# Substitutions in a minibinder against a MarR family regulator

The target was a MarR family winged helix-turn-helix transcriptional regulator from Actinomycetes.

Target sequence: MTPEEDVLAAALLSLYDLTSRTTEAVSPTLDEHGLTLNTAYTLWAIAPDEPPPSMGVLAERTRCSPPNLTFLCDQLEARGLILRAVPASDRRQRVVKLTDAGRAARSAVVDVMLSRSPLRTLSRADLMELHRLLQSASDPEVPSSRRP

Starting binder sequence: MSEEEIKELQKEVADGLQDGQQTIRQMGKKAGLSEEEIKEIFEEALEYMKKLVKEGLEADKIMRAVFFKMKELLKEKVEKR

Backbone model:
């Protein structure tokens, strides 16, 4: 294995470890609110201080296919955490609104994610650099293995 | 539809329903249902899923229909308490 491949492998294992530890830490809060990890991330993607996103925008944010997002929203709606509505201003799209219960559940999940993540041990400067690097790796313009 | 196609669809639907089943289990526990009552919901939903798979519906439509069936069955058990 080349030195570059050794570093990539270490980074991949580190990402797996951090994700696993974060999931484990938040599991009791998810259970309390009747959420799966997937529905929790969907709920997090609906910002309470912004206009309700369309189903299309939410699918982009969550990187979900439209049918998969529809099913996640079915679950959130069954829990009374969201409503889907057609705005008068654009009848061709449905938007996803948080209910009061949805705002409370979202806040609880976000709070525990931020307070229990292993990433909290990093300095602000290191978190900013990590975010920059991860954004760069996620960009569609990132190298060849994604864009042959 | 061939036997192989039925098996693949059943697997796809079952995998996709895992989140939905967890949601129903958590709703049932919060409503005071026993493990036996929750198991009965899943067993009935499984038979319904098998019926829809044989009808050749798309996986996403089957998953949604089965989830709503589980929700309906949950409501019935809560109302009988």
């Amino acid at each position: 294995m080349t030195p570059e491949e050794d570093v990539l492998a270490a980074a991949l294992l580190s990402l797996y470890d951090l994700t696993s530890r974060t999931t484990e830490a938040v599991s009791p809060t998810l259970d309390e609110h009747g959420l799966t990890l997937n529905t929790a991330y969907t709920l997090w993607a609906i910002a309470p201080d912004e206009p309700p996103p369309s189903m299309g925008v939410l699918a982009e944010r969550t990187r979900c296919s439209p049918p998969n997002l529809t099913f996640l929203c079915d679950q959130l709606e069954a829990r009374g955490l969201i409503l889907r509505a057609v705005p008068a201003s654009d009848r061709r799209q449905r938007v996803v609104k948080l209910t009061d219960a949805g705002r409370a559940a979202r806040s609880a999940v976000v709070d525990v994610m931020l307070s229990r993540s292993p990433l909290r041990t990093l300095s602000r400067a290191d978190l900013m650099e990590l975010h920059r690097l991860l954004q760069s790796a996620s960009d569609p313009e990132v190298p060849s293995s994604r864009r042959p | 539809m061939s036997e192989e196609e039925i098996k693949e669809l059943q697997k796809e639907v079952a995998d996709g329903l895992q989140d939905g089943q967890q949601t129903i289990r958590q709703m049932g526990k919060k409503a005071g249902l026993s493990e036996e009552e929750i198991k009965e919901i899943f067993e009935e939903a499984l038979e319904y899923m098998k019926k829809l798979v044989k009808e050749g519906l798309e996986a996403d439509k089957i998953m949604r229909a089965v989830f709503f069936k589980m929700k309906e069955l949950l409501k019935e058990k809560v109302e009988k308490r």

All structures and binding outcomes here were predicted computationally, not measured.

## Trial 1: G to A at position 20, F to Y at position 67

In the starting binder, the initial template, G20 in helix 1 grazed target F71 and Q75, while F67 in helix 3 lay against target F71, D74, Q75 and A78. With alanine and tyrosine in their places, predicted affinity fell. No reliable complex was modelled. The added methyl or hydroxyl may have crowded the target helix, but their effects could not be separated.

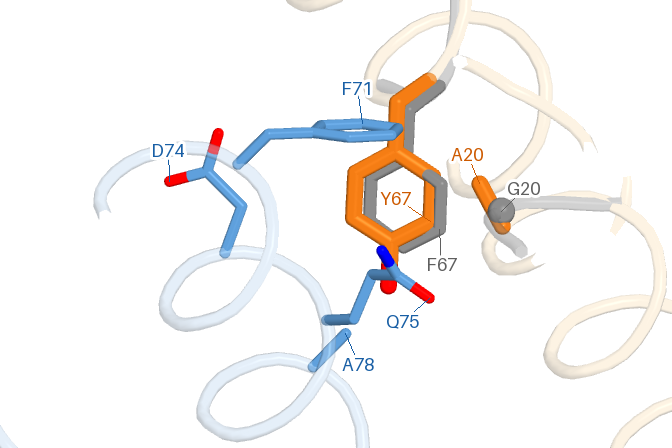
A20 and Y67 overlaid on the template pose near target F71, D74, Q75 and A78, with old side chains gray, new ones orange and target residues blue. Dashes in these pictures mark polar contacts in a single prediction; the description keeps to bonds found in a majority of the models.

## Trial 2: Q to I at position 26, F to K at position 42

Binder Q26 in helix 1 hydrogen-bonded to target D31 and the L35 backbone and rested on loop residue G34. Binder F42 in helix 2 had no consistent target contact. The isoleucine and lysine variant ranked higher and became the template.

I26 kept only the G34 contact, K42 stayed off the interface, and binder K30 gained a hydrogen bond to the backbone of target E32. The glutamine's polar contacts therefore seemed dispensable, although neither substitution could be credited alone.

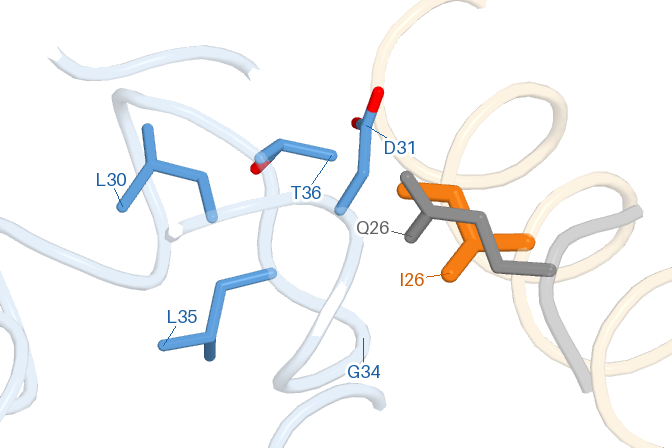
Q to I at position 26, with target D31, G34 and L35.

## Trial 3: D to E at position 19, I to K at position 26

Binder D19 in helix 1 nestled against target T36 and N38 and hydrogen-bonded to them, and I26 touched target G34. Introducing glutamate and lysine was predicted to be deleterious. The binding geometry was uncertain. The longer glutamate may have overshot its partners despite keeping the charge, or lysine may have suited the loop poorly.

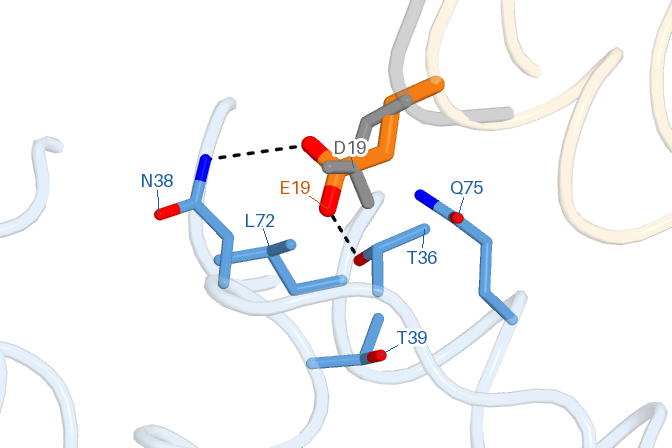
D to E at position 19, with target T36, N38 and Q75.

## Trial 4: G to M at position 20, R to V at position 64, F to L at position 67

Binder R64 in helix 3 leaned on target T70 and formed a salt bridge with D74, close to the target's like-charged R84. Binder G20 and F67 faced target F71 and Q75. The variant scored far below the template and could not be placed reliably. Valine cannot form a salt bridge, leucine lacks a flat ring and methionine needs far more room than glycine, so each could have contributed.

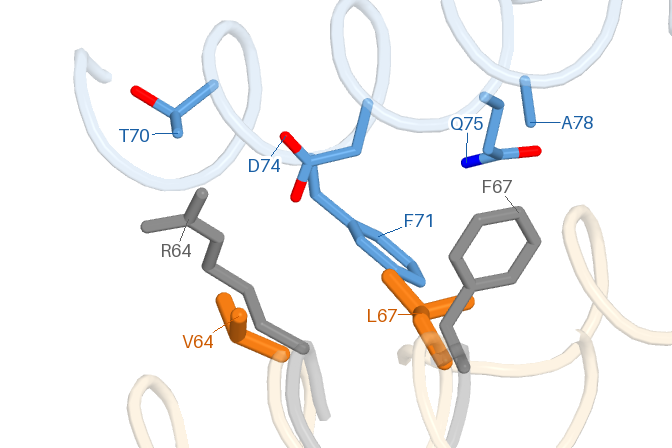
V64 and L67 overlaid on the template pose near target T70, F71 and D74.

## Trial 5: R to K at position 64, F to Y at position 67, F to K at position 68

Binder R64, F67 and F68 all contacted target D74, the arginine through its charge and the rings through packing. Predicted affinity fell sharply, and no dependable contacts emerged. Placing lysines near the target's acid was evidently insufficient, perhaps because arginine's reach or the fit of the rings also mattered.

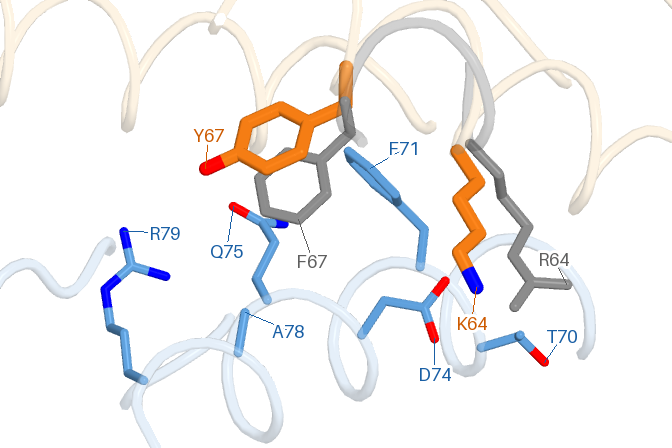
The K64 and Y67 substitutions, with target T70, F71, D74 and A78.

## Trial 6: G to N at position 16, D to A at position 19

In helix 1, binder G16 skimmed target F71, and D19 hydrogen-bonded to target T36 and N38. The substituted design ranked much lower, with no well-defined complex. Alanine's side chain cannot accept hydrogen bonds, a plausible cause, although asparagine might also have crowded F71.

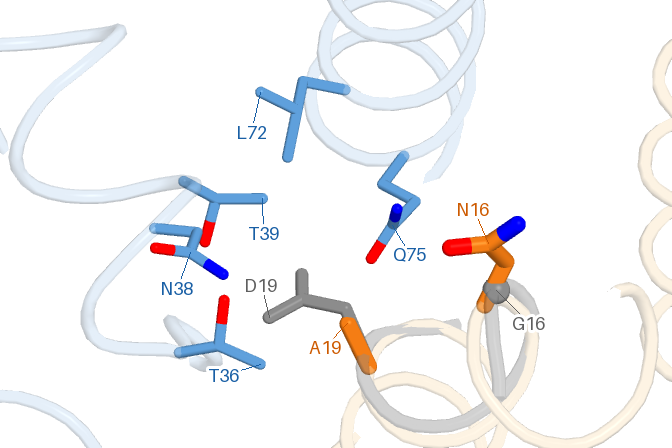
N16 and A19 overlaid on the template pose near target T36, N38 and Q75.

## Trial 7: L to H at position 17, R to F at position 64

Binder L17 made only glancing contact with target F71, whereas R64 paired with target D74. Predicted affinity was much lower with histidine and phenylalanine, and the binder's placement was unresolved. The missing salt bridge was a likely factor, and the more polar histidine might have disturbed the binder's own packing.

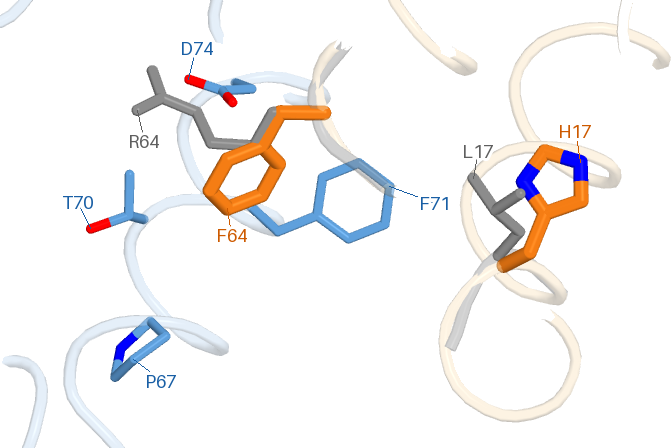
H17 and F64 overlaid on the template pose near target T70, F71 and D74.

## Trial 8: D to V at position 19, R to F at position 64, K to E at position 71

Binder D19 bonded to target T36 and N38, R64 to target D74, and K71 in helix 3 rested on target A78. The combination was predicted to be strongly deleterious and gave no trustworthy interface. Nonpolar residues at 19 and 64 presumably removed polar anchors from both helices, while glutamate added negative charge near the acidic target residues D74 and E77.

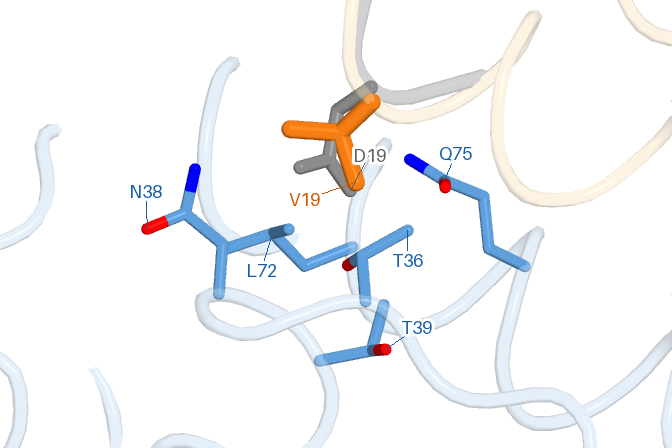
V19 overlaid on the template pose near target T36, N38 and Q75.

## Trial 9: D to N at position 60, F to W at position 68

Along helix 3, binder D60 sat against target P67, and F68 against target D74. Predicted affinity rose, and both substitutions were carried into the template.

N60 retained the P67 contact. W68 still lay against D74 but now also hydrogen-bonded to it and reached target A78. Elsewhere, binder K30 no longer sat near the like-charged target R79. Tryptophan offers a larger ring system and an NH donor, which plausibly suited an acid beside an alanine, although removing the charge at position 60 may also have helped.

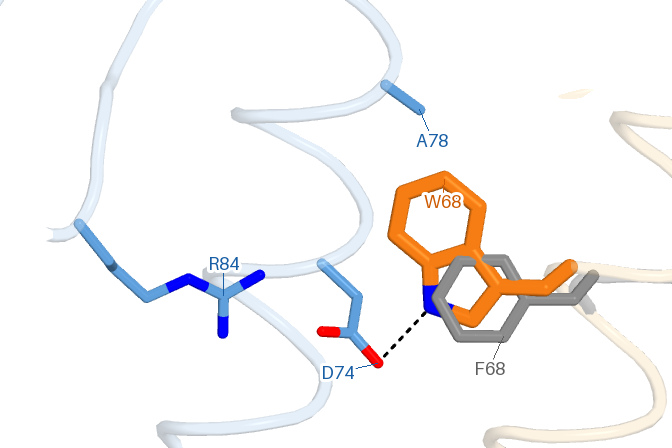
F to W at position 68, with target D74, A78 and R84.

## Trial 10: M to T at position 63, R to Y at position 64

Binder M63 in helix 3 pressed against target F71, and neighbouring R64 engaged target T70 and D74. This variant ranked far lower than the new template, without a credible bound arrangement. Threonine was possibly too short to reach F71, and tyrosine could not replace arginine's charge.

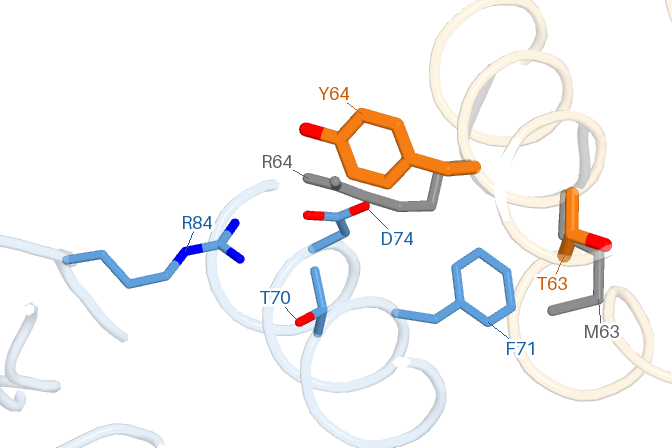
T63 and Y64 overlaid on the template pose near target T70, F71 and D74.

## Trial 11: D to Y at position 19, F to L at position 67

Binder D19 met target T36 and N38, while F67 covered the target helix between F71 and A78. Tyrosine and leucine brought a steep fall in predicted affinity. Their contacts could not be assigned, but tyrosine may have been too bulky for the aspartate's site, and leucine too small to replace the ring.

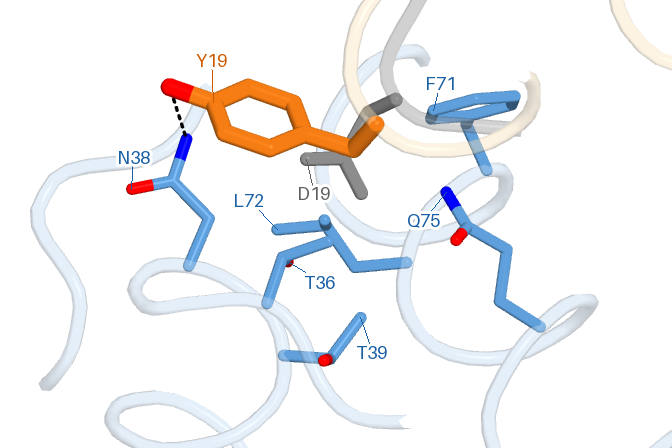
D to Y at position 19, with target T36, N38, F71 and Q75.

## Trial 12: G to S at position 16, M to K at position 27, F to W at position 67

Binder G16 brushed target F71, M27 in helix 1 lay across target A78 and R79, and F67 spanned target F71 to A78. The design scored well below the template, and its interface was undefined. Lysine could have been repelled by R79, or the larger residues at 16 and 67 could have lacked room.

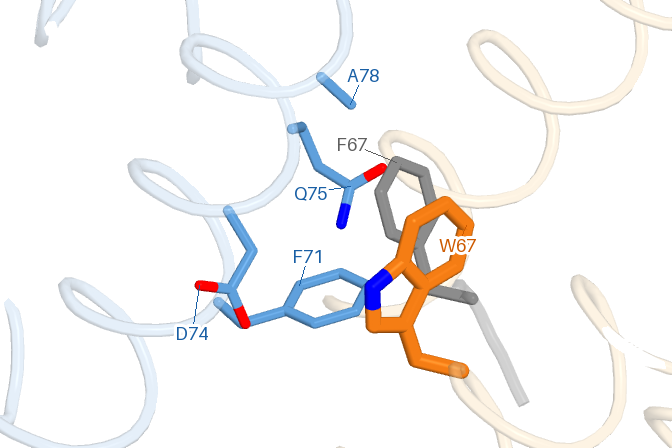
F to W at position 67, with target F71, D74, Q75 and A78.

## Trial 13: D to H at position 19, R to Y at position 64, F to Q at position 67

Binder D19 supplied hydrogen bonds to target T36 and N38, R64 the salt bridge to target D74, and F67 an aromatic surface against target F71. Replacing them together was predicted to be highly deleterious. No convincing complex formed in the prediction, probably because polar and nonpolar contacts were disrupted at once.

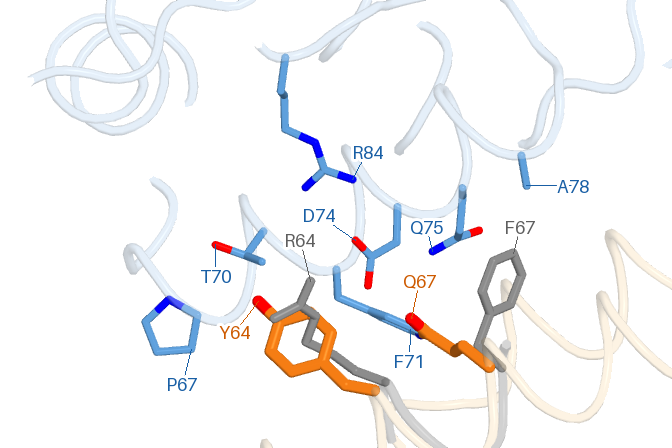
Y64 and Q67 overlaid on the template pose near target T70, F71, D74 and A78.

## Trial 14: D to N at position 19, I to F at position 26, R to M at position 64

Binder D19 contacted target T36 and N38, I26 target G34, and R64 target T70 and D74. Predicted affinity was far lower, and the pose was unreliable. Asparagine and methionine roughly preserved shape while removing charge, suggesting that charge mattered at 19 or 64, though the bulky phenylalanine at 26 remained another explanation.

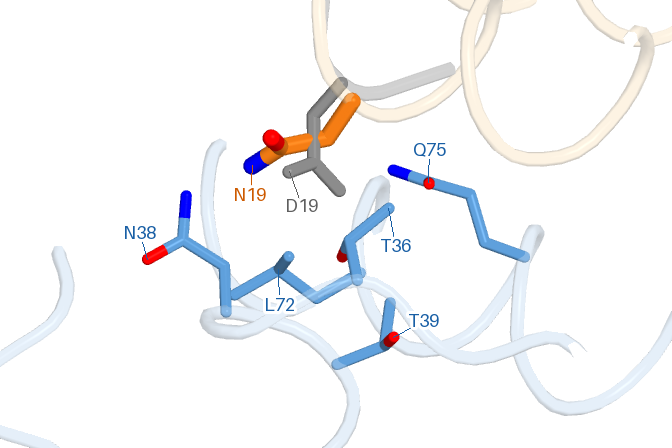
N19 overlaid on the template pose near target T36, N38 and Q75.

## Trial 15: I to K at position 26, F to L at position 67

Binder I26 rested on target G34, and F67 on target F71, D74, Q75 and A78. With lysine and leucine, the design ranked much lower and had no settled placement. Both substitutions had appeared in earlier lower-ranking variants, never alone. Lost aromatic packing was a reasonable but unproven cause.

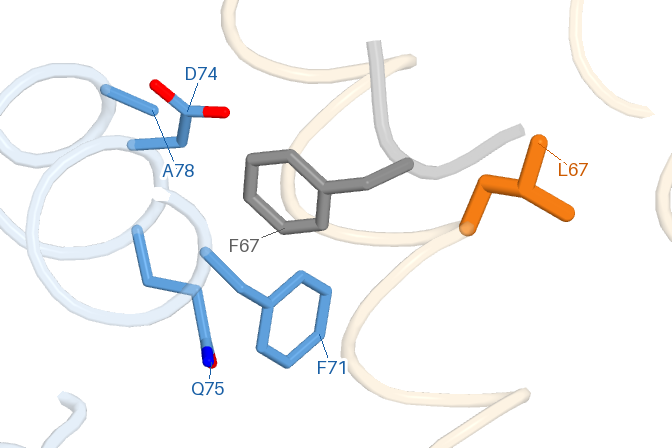
F to L at position 67, with target F71, D74, Q75 and A78.

## Trial 16: E to K at position 8, I to G at position 26, K to M at position 30

In helix 1, binder E8 had no lasting target contact, I26 touched target G34, and K30 hydrogen-bonded to the backbone of target E32. The variant scored far above the template and replaced it.

K8 remained off the interface and G26 only grazed G34. M30 gave up the hydrogen bond and settled against target H33 and R79, while binder D19 gained a hydrogen bond to target Q75. Flexible, uncharged methionine plausibly suited the histidine and arginine surfaces, and glycine may have let the helix seat differently. No substitution was isolated, and the contacts did not explain any role for K8.

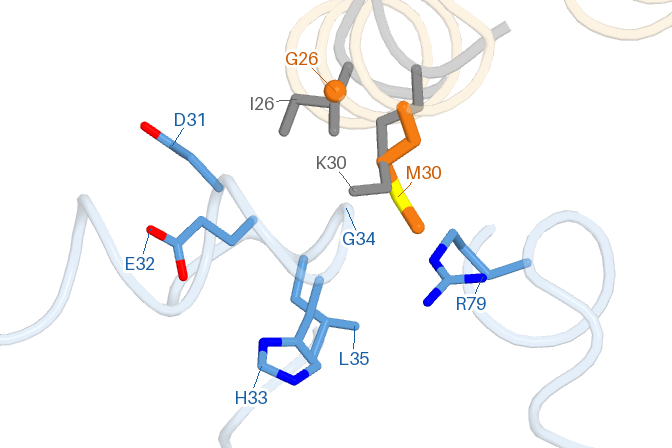
The G26 and M30 substitutions, with target E32, H33, G34 and R79.

## Trial 17: D to G at position 19, T to N at position 23, M to Q at position 63

Binder D19 now hydrogen-bonded to target T36, N38 and Q75. Binder T23, a helical turn away, also bonded to Q75, and M63 lay on target F71. Predicted affinity fell steeply, leaving no interpretable contacts. Glycine and asparagine may have broken the network around Q75, while glutamine put a polar group beside an aromatic ring.

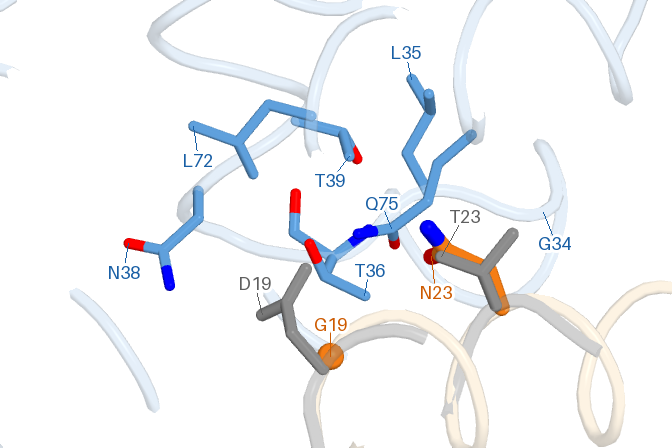
G19 and N23 overlaid on the template pose near target T36, N38 and Q75.

## Trial 18: T to Y at position 23, M to V at position 27, R to K at position 64

Binder T23 bonded to target Q75, M27 covered target A78 and R79, and R64 paired with target D74. These substitutions were predicted to be markedly deleterious, and the complex was poorly defined. Tyrosine might have been too large and valine too short. As in trial 5, keeping a positive charge at 64 was not enough amid other changes.

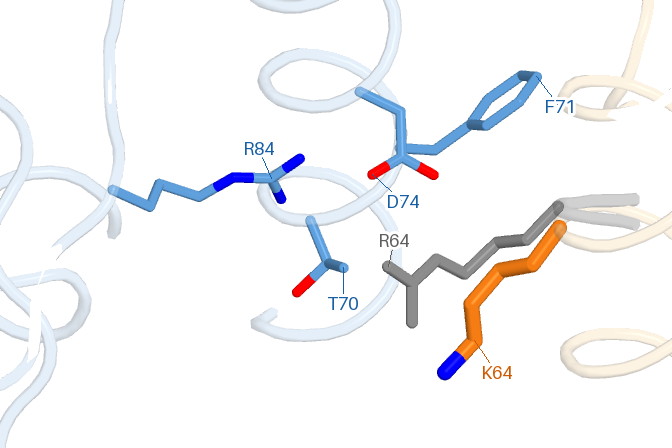
K64 overlaid on the template pose near target T70, D74 and R84.

## Trial 19: M to I at position 63, K to A at position 71

Binder M63 contacted target F71, and binder K71 contacted target A78. The isoleucine and alanine variant scored far below the template, with no secure pose. Both replacements shortened a long, flexible side chain, so reach may have mattered more than hydrophobicity alone.

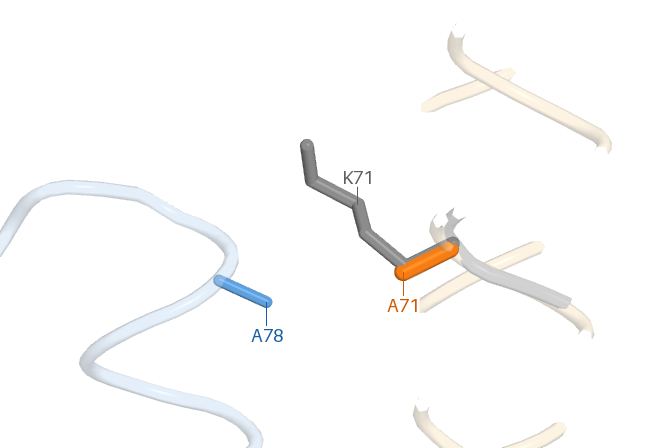
Binder A71 overlaid on the template pose near target A78.

## The final design and what the predictions favored

The design from trial 16 ranked highest, far above the start, and its interface was predicted with confidence. It carried E to K at position 8, Q to G at position 26, K to M at position 30, F to K at position 42, D to N at position 60 and F to W at position 68.

Final binder sequence: MSEEEIKKLQKEVADGLQDGQQTIRGMGKMAGLSEEEIKEIKEEALEYMKKLVKEGLEANKIMRAVFWKMKELLKEKVEKR

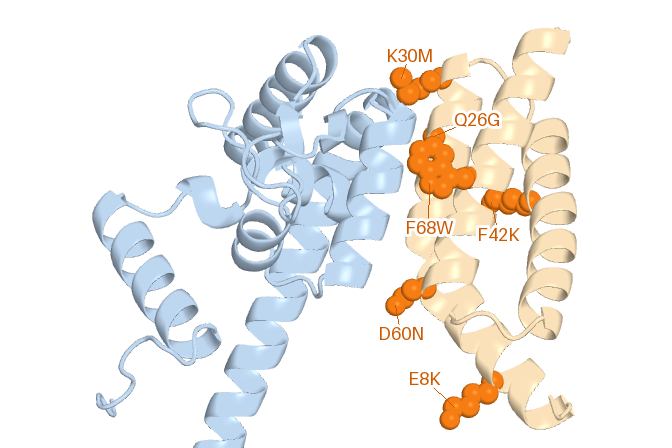
The final complex, with the target pale blue, the binder pale orange and side chains that differ from the start as orange spheres.

The predictions favored preserving the central contacts and refining those around them, although every trial combined substitutions, so preferences at single positions remained inferences. On binder helix 1, they favored a short acid at 19 for target T36, N38 and Q75, and a small hydroxyl-bearing residue at 23 for Q75. Long, uncharged side chains at 27 and 30 suited target A78, R79 and H33, while position 26 needed no side chain in that setting.

On helix 3, they favored methionine at 63 against target F71, arginine at 64 for the salt bridge to target D74, and phenylalanine at 67 across the target helix. Tryptophan at 68 combined packing with a hydrogen bond to D74, and a long side chain at 71 reached target A78.

The changes to avoid, by these predictions, were replacing binder D19, M63, R64 or F67, even with similar residues, and enlarging G16 or G20 beside target F71. Every variant that did so ranked lower, as did those altering binder T23, M27 or K71.